The target was a DUF3006 domain-containing protein from Halobacteria.

Target sequence: MSATYTAVLDRIVDGETAVLLLEEDESVREERTVPVADLPEAGRHEGAVFELEVTEDSILEATYRPDAERERRERMQDRFDDLSERLSDE

Starting nanobody binder, numbered sequentially along its chain: EVQLVESGGGLVQPGGSLTLSCAASGFTILPLILAWYRQAPGKKRELVAGVSYGGVTYYMDSVKGRFTISRDNAKNSVYLQMNSLRAEDTAVYYCAAQLPGDGPLGYWGQGTLVTVSS

In silico complex, binder last:
């Protein structure tokens, strides 16, 4: 049985292995590793967002979502700006 | 018990380097936003650097190019590599962690002192 998850590329180890954080409702469910070469070339970087179809043992398909990546980056930048601003006002 | 424990602070000459470490216990850092703050005497605490899961980083302007935040999930730790230190970097540095769910930073360490002086 397969399931679909949103995943974020957390880091690339030794230039060869991508560490993906699989999410459900933007909560991290698990970490999986995959050869970086198995990912779409455009998404081989930290912060890339994918839609994954997975089984218990393998990733069946990875689709890169550049619009979701951009939206997340914007949210996180806004979050850091907000955190900086709040503590400065104390 | 949930803790963040900083280490690596000390006295260093201008132009020198230090690596600050923050070890988390009682929880995993994997899904969290992690940050370093600092507070100099008589000044407000300020966000120095941050890292989200998924690799988004933040640096305050005065430290860009000199400081690097990183995380090591296997050691449940976050680091701040500080290079080209200046007297203005003198402060108590605090590690902070946030849980997913968009709240404020929920956990703080006790701080480690960095003094940059000739």
């Amino acid at each position: 049985m397969s399931a679909t998850y949103t995943a974020v590329l957390d880091r690339i180890v030794d230039g060869e292995t991508a560490v993906l954080l699989l999410e459900e409702d933007e909560s991290v469910r698990e970490e999986r590793t995959v050869p970086v070469a198995d990912l779409p070339e455009a998404g081989r970087h930290e912060g890339a967002v994918f839609e994954l179809e997975v089984t218990e043992d393998s990733i069946l398909e990875a689709t890169y979502r550049p619009d979701a990546e951009r939206e997340r980056r914007e949210r996180m930048q806004d979050r850091f700006d907000d955190l900086s601003e709040r503590l400065s006002d104390e | 018990e949930v803790q963040l424990v900083e280490s690596g602070g000390g006295l260093v000459q201008p132009g020198g380097s230090l690596t600050l470490s923050c070890a988390a216990s009682g929880f995993t850092i994997l899904p969290l936003i992690l940050a370093w703050y600092r507070q100099a005497p008589g000044k407000k605490r300020e966000l120095v650097a941050g890292v989200s899961y998924g690799g988004v980083t933040y640096y305050m302007d005065s430290v860009k190019g000199r400081f690097t935040i990183s995380r090591d999930n296997a050691k449940n730790s976050v680091y701040l590599q500080m290079n080209s230190l200046r007297a203005e970097d003198t402060a108590v540095y605090y590690c902070a962690a946030q849980l997913p769910g968009d709240g404020p930073l929920g956990y703080w360490g006790q701080g480690t002192l960095v003094t940059v002086s000739s």

All structures and outcomes described here were computed from models of the binding interface, not measured.

## Round 1: Positions 33 and 56

The binder received tyrosine in place of Ile33, in CDR1, and isoleucine in place of Val56, in CDR2. Ile33 had rested against target Arg79 and Phe80, and Val56 against target Arg73 and Met76. The result was a large loss of predicted affinity. No reliable bound structure emerged, so neither substitution could be singled out, and both were discarded.

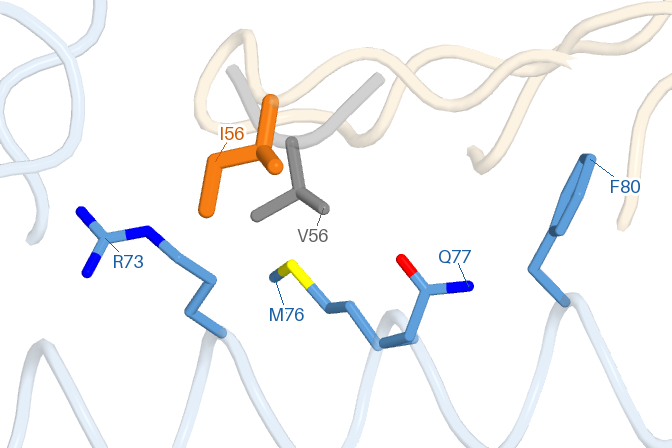
Isoleucine (orange) in place of Val56 (gray), with target Arg73, Met76, Gln77 and Phe80 (blue). These views use one predicted model apiece and draw its polar contacts as dashes; the text goes by what most predictions agree on, which may be fewer bonds.

## Round 2: Position 53

Valine was tried in place of Tyr53, a CDR2 residue that touched target Leu21, Glu23 and Val28 and hydrogen-bonded to Glu23. The variant and the running best were predicted to bind about equally. Valine only grazed target Leu21, and binder Gly54 lost its backbone hydrogen bond to target Gly47. These contacts apparently added little overall, but tyrosine stayed.

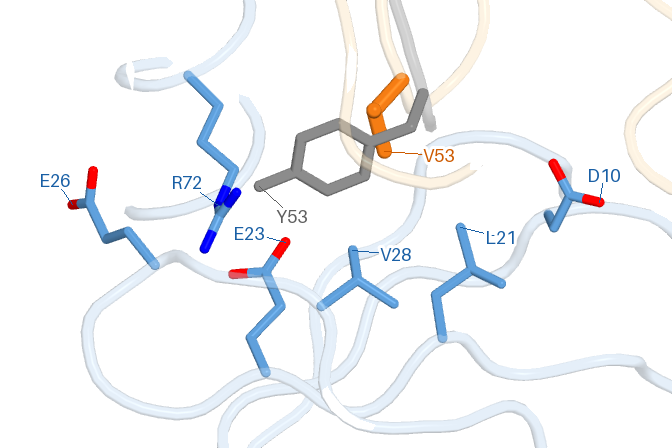
Valine in place of Tyr53, with target Leu21, Glu23 and Val28.

## Round 3: Position 55

Histidine went in place of Gly55, a CDR2 residue with no consistent target contact. The computed verdict was beneficial, and the variant became the running best. His55 lay against target Asp10 and Glu46 and hydrogen-bonded to both the side chain and backbone of Asp10. Binder Val56 and Thr57 also reached target Gln77. The new polar anchor probably outweighed contacts lost elsewhere.

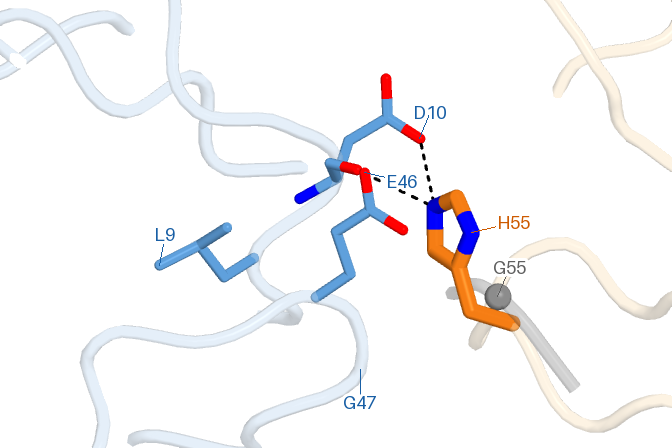
Histidine in place of Gly55, with target Asp10, Glu46 and Gly47.

## Round 4: Position 98

CDR3 received tryptophan in place of Gln98, which had only brushed target Leu83. According to the prediction, the variant bound much like the running best. Tryptophan made fuller contact with that leucine, but the extra hydrophobic packing seemed to offer no net advantage, and glutamine was retained.

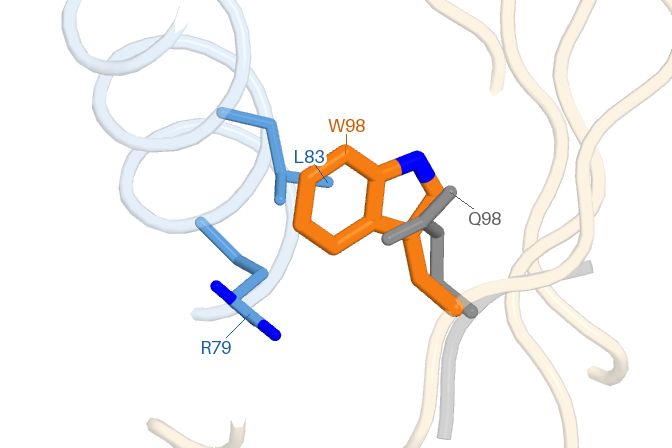
Tryptophan in place of Gln98, with target Arg79 and Leu83.

## Round 5: Positions 33 and 58

This round put valine in place of Ile33 and leucine in place of Tyr58, in CDR2. Both original residues touched target Phe80, and Ile33 also met target Met76 and Arg79. The modelled binder held on more loosely than the running best and was dropped. Val33 no longer reached target Arg79, while Leu58 gained contact with target Gln77 as binder Val56 and Thr57 lost it. Smaller side chains may have covered the target's helical surface less well, though either substitution could have been responsible.

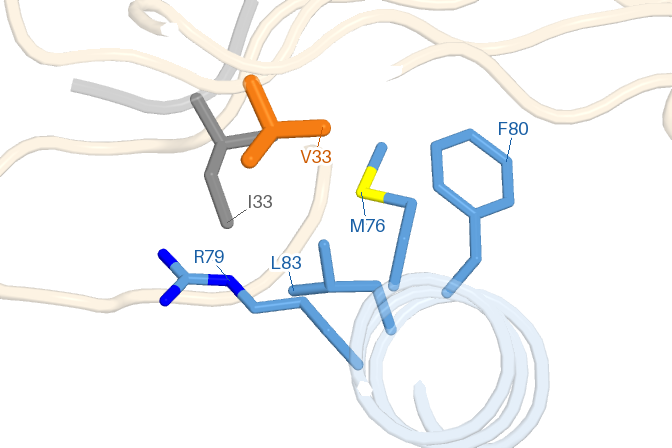
Valine in place of Ile33, with target Met76, Arg79 and Phe80.

## Round 6: Position 53

Valine in place of Tyr53 was tested again, now alongside His55. Here the tyrosine touched target Glu23 and Val28 and hydrogen-bonded to the former. Predicted affinity came out roughly level, and tyrosine remained. Valine merely skimmed target Asp10, Leu21 and Val28, again suggesting that the ring was dispensable.

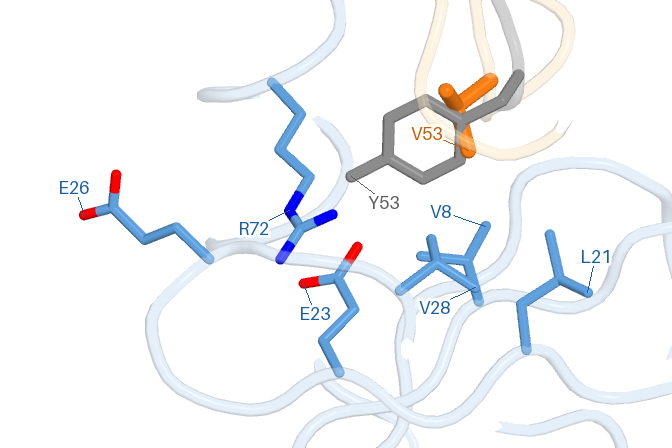
Valine in place of Tyr53, with target Leu21, Glu23 and Val28.

## Round 7: Position 55

Tyrosine was put in place of His55, the binder's contact with target Asp10 and Glu46. Against the running best, the variant was predicted to bind more weakly, so histidine stayed. Tyrosine kept the same partners and hydrogen bonds, and the binder even gained contacts elsewhere. The contacts therefore did not explain the loss.

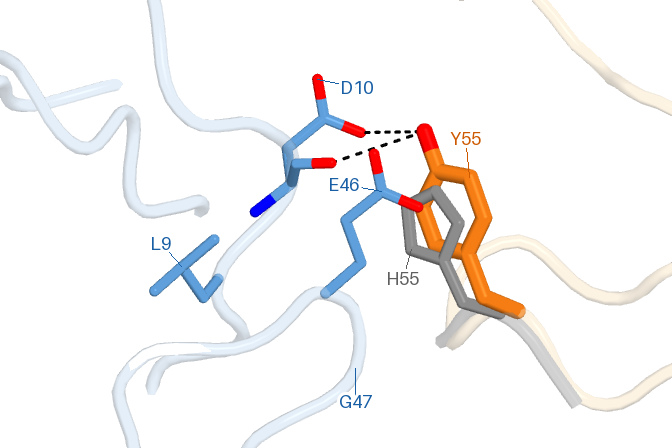
Tyrosine in place of His55, with target Asp10, Glu46 and Gly47.

## Round 8: Positions 56 and 57

CDR2 received glutamate in place of both Val56 and Thr57. Val56 had touched target Arg73, Met76 and Gln77, and the backbone of Thr57 had hydrogen-bonded to that glutamine. The calculation judged the pair beneficial, and both entered the running best.

Glu56 lay along target Arg72, Arg73 and Met76 and formed a salt bridge with Arg72, while Glu57 preserved the backbone bond. Binder framework residue Asn73 also met target Asp10. Negative charge beside the arginines plausibly helped, although this round did not separate the two substitutions.

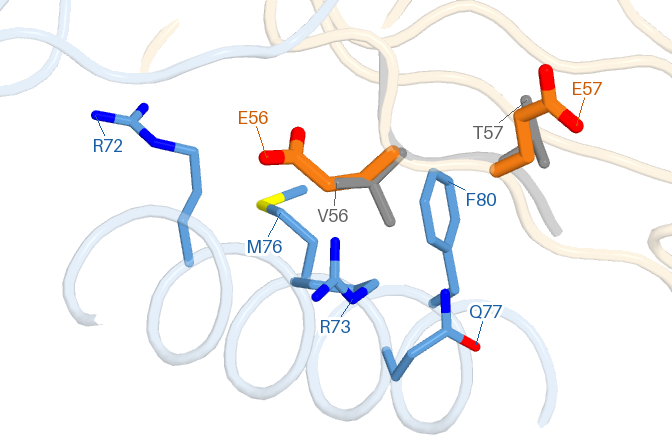
Glutamates in place of Val56 and Thr57, with target Arg72, Arg73, Met76 and Gln77.

## Round 9: Position 53

Leucine went in place of Tyr53, which still contacted target Glu23 and Val28. Afterward the binder was expected to grip more loosely than the running best, and the substitution was rejected. Leu53 settled against target Leu21 instead, and binder Glu56 lost its salt bridge to target Arg72. Since valine had been tolerated, this indirect disturbance was a likelier cause than removal of the ring.

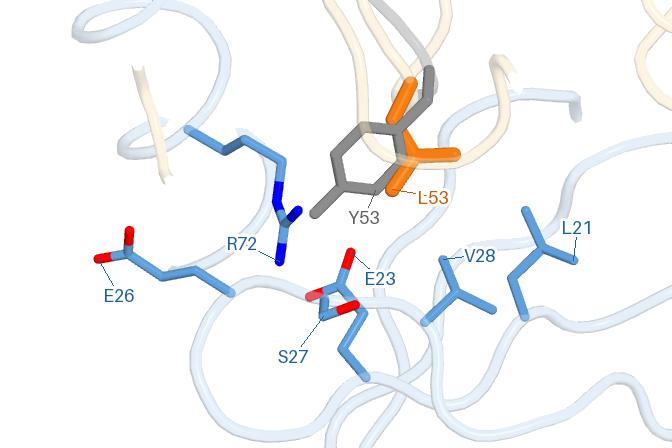
Leucine in place of Tyr53, with target Leu21, Glu23, Val28 and Arg72.

## Round 10: Positions 57 and 58

The variant carried aspartate in place of Glu57, whose backbone hydrogen-bonded to target Gln77, and proline in place of Tyr58, which leaned on target Phe80. Predicted affinity fell sharply, and neither was kept. The complex could not be modelled with confidence. Proline restricts the backbone and lacks an amide hydrogen, so it may have distorted this segment, but its effect was not isolated.

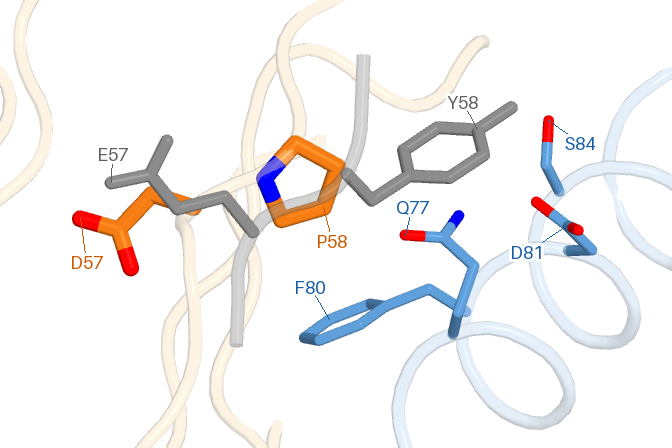
Aspartate in place of Glu57 and proline in place of Tyr58, with target Gln77, Phe80 and Ser84.

## Round 11: Positions 50 and 98

Tryptophan was put in place of Gly50, in CDR2, and glutamate in place of Gln98. Gly50 had lightly touched target Phe80, and Gln98 by now hydrogen-bonded to target Arg79. Compared with the running best, the variant bound far more weakly in the model and was discarded.

Trp50 pressed against target Met76, Arg79, Phe80 and Leu83, while binder Ile33 lost target Phe80 and binder Ser52 lost target Met76. Glu98 found no stable partner. Crowding, the missing hydrogen bond or both could have contributed.

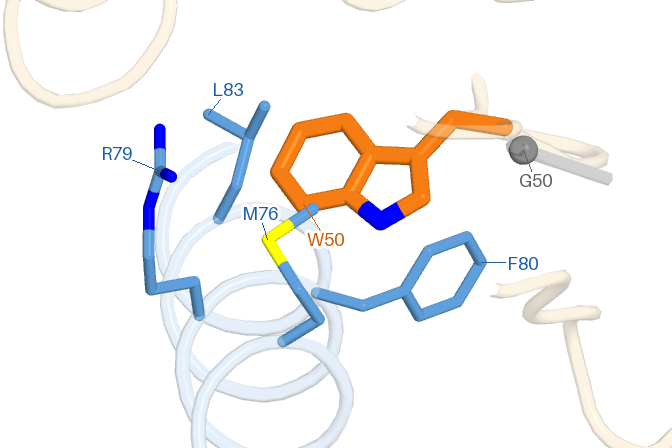
Tryptophan in place of Gly50, with target Met76, Arg79, Phe80 and Leu83.

## Round 12: Position 56

Phenylalanine was tried in place of Glu56, which paired with target Arg72 and touched target Arg73 and Met76. The computed effect was detrimental, so glutamate stayed. The ring contacted target Arg73, Met76, Gln77 and Phe80 but could not form the salt bridge. Complementary charge appeared to be worth more here than broader hydrophobic contact.

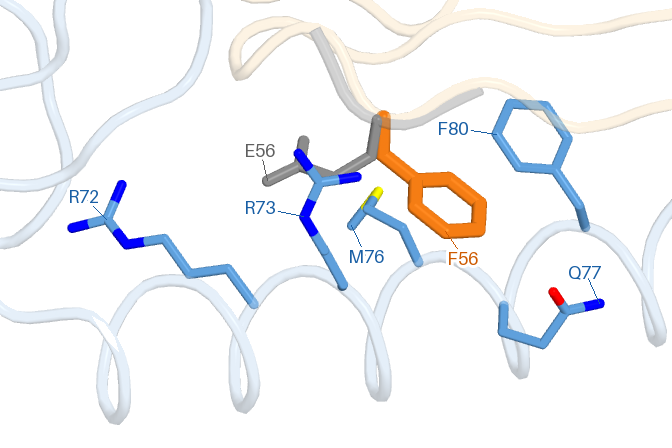
Phenylalanine in place of Glu56, with target Arg72, Arg73, Met76 and Phe80.

## Round 13: Position 29

CDR1 received glutamate in place of Ile29, which had no persistent contact with the target. By the prediction, this variant bound far better than the running best, which it replaced. Glu29 hydrogen-bonded to target Ser27. Binder Leu32 also gained target Met76 and Arg79, and binder Tyr53 gained target Val8, while some other contacts lapsed. So large a gain probably reflected resettling of the loop as well as the new bond.

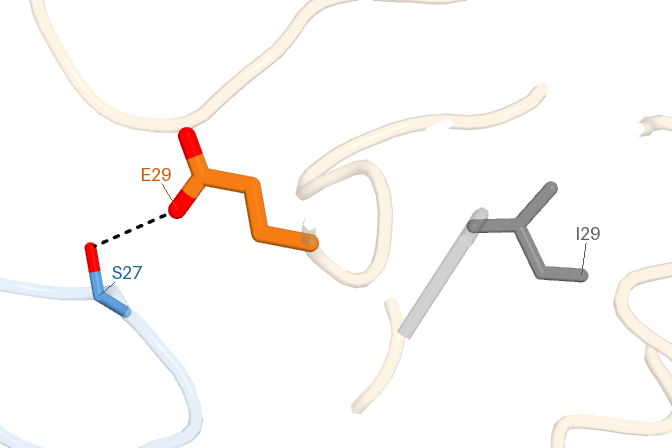
Glutamate in place of Ile29, with target Ser27 and the earlier binder superimposed on the new pose.

## Round 14: Position 50

Tryptophan in place of Gly50 was now tested alone, with the glycine still just brushing target Phe80. The binder's predicted hold was looser than that of the running best, and glycine was retained. Trp50 met target Arg79, Phe80 and Leu83, but binder Leu32 lost target Met76 and Arg79, and binder Ile33 also lost that arginine. As in round 11, the bulky ring seemed to make its contacts at the expense of others.

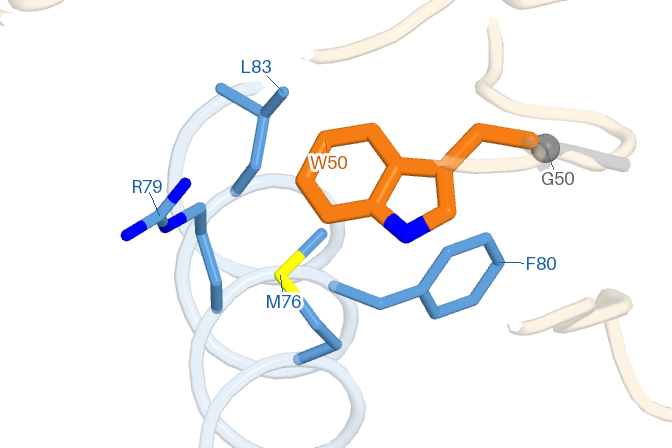
Tryptophan in place of Gly50, with target Met76, Arg79, Phe80 and Leu83.

## Round 15: Position 53

Phenylalanine went in place of Tyr53, which now lay against target Val8, Glu26 and Val28 and hydrogen-bonded to target Glu23 and the Glu26 backbone. The outcome was near parity in predicted affinity, and tyrosine stayed. Phe53 preserved the packing without either hydrogen bond, suggesting that those bonds gave little net benefit.

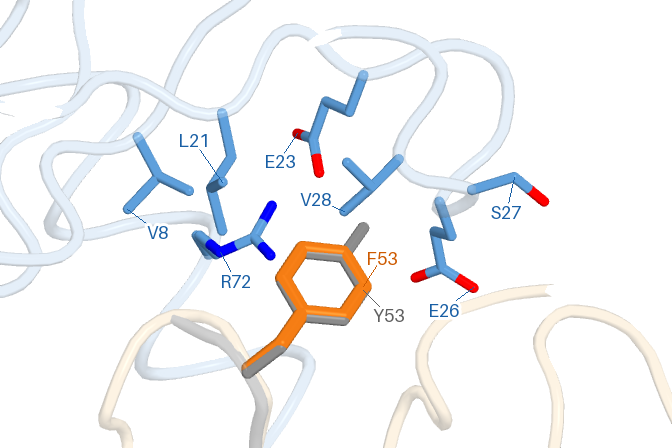
Phenylalanine in place of Tyr53, with target Val8, Glu23, Glu26 and Val28.

## Round 16: Position 53

Valine was put in place of Tyr53, removing the ring that sat against target Val8, Glu26 and Val28. The variant and the running best were computed to bind about the same, and valine was not adopted. It made only glancing contacts with target Asp10, Leu21, Glu23, Val28 and Arg72. Even the ring's packing thus appeared to matter little.

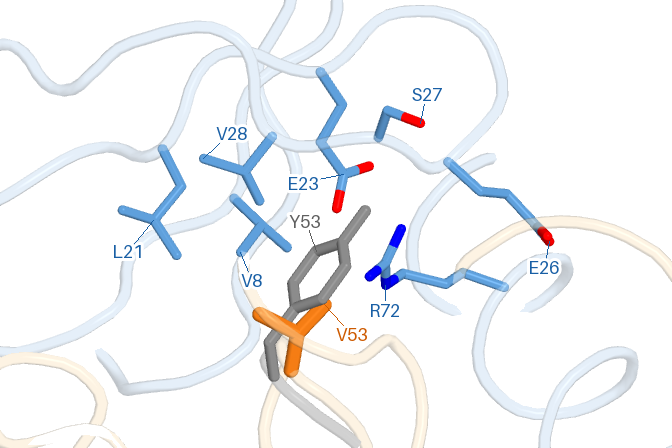
Valine in place of Tyr53, with target Leu21, Glu23, Val28 and Arg72.

## The resulting design

The best design overall came from round 13: EVQLVESGGGLVQPGGSLTLSCAASGFTELPLILAWYRQAPGKKRELVAGVSYGHEEYYMDSVKGRFTISRDNAKNSVYLQMNSLRAEDTAVYYCAAQLPGDGPLGYWGQGTLVTVSS

It carried glutamate in place of Ile29, Val56 and Thr57, and histidine in place of Gly55. It was predicted to bind far better than the starting nanobody, with a confidently modelled interface.

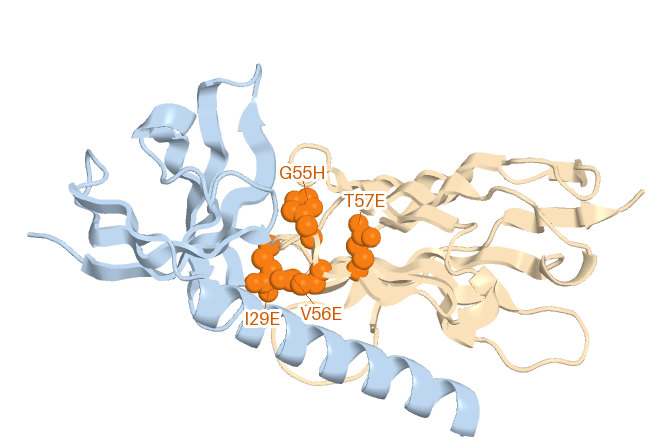
The final complex, with the target pale blue, the binder pale orange and the substituted side chains as orange spheres.

The predictions favored a binder that covered the target's helical surface, notably Met76, Phe80, Leu83 and Leu87, with nonpolar and aromatic side chains, supplied here by Leu32, Ile33, Tyr37, Tyr58 and Leu105. Around that patch they favored polar binder residues: glutamate at 29 for target Ser27, histidine at 55 for target Asp10, and glutamate at 56 for target Arg72. The separate value of binder Glu57 remained unknown, and position 53 accepted tyrosine, phenylalanine or valine about equally.

The models disfavored tryptophan at binder position 50, leucine at 53, tyrosine at 55 and phenylalanine at 56. Replacing Ile33 or Tyr58 also fared poorly, though these were only tested in paired substitutions. Overall, the predictions favored keeping the existing hydrophobic patch uncrowded and matching the polar groups around it.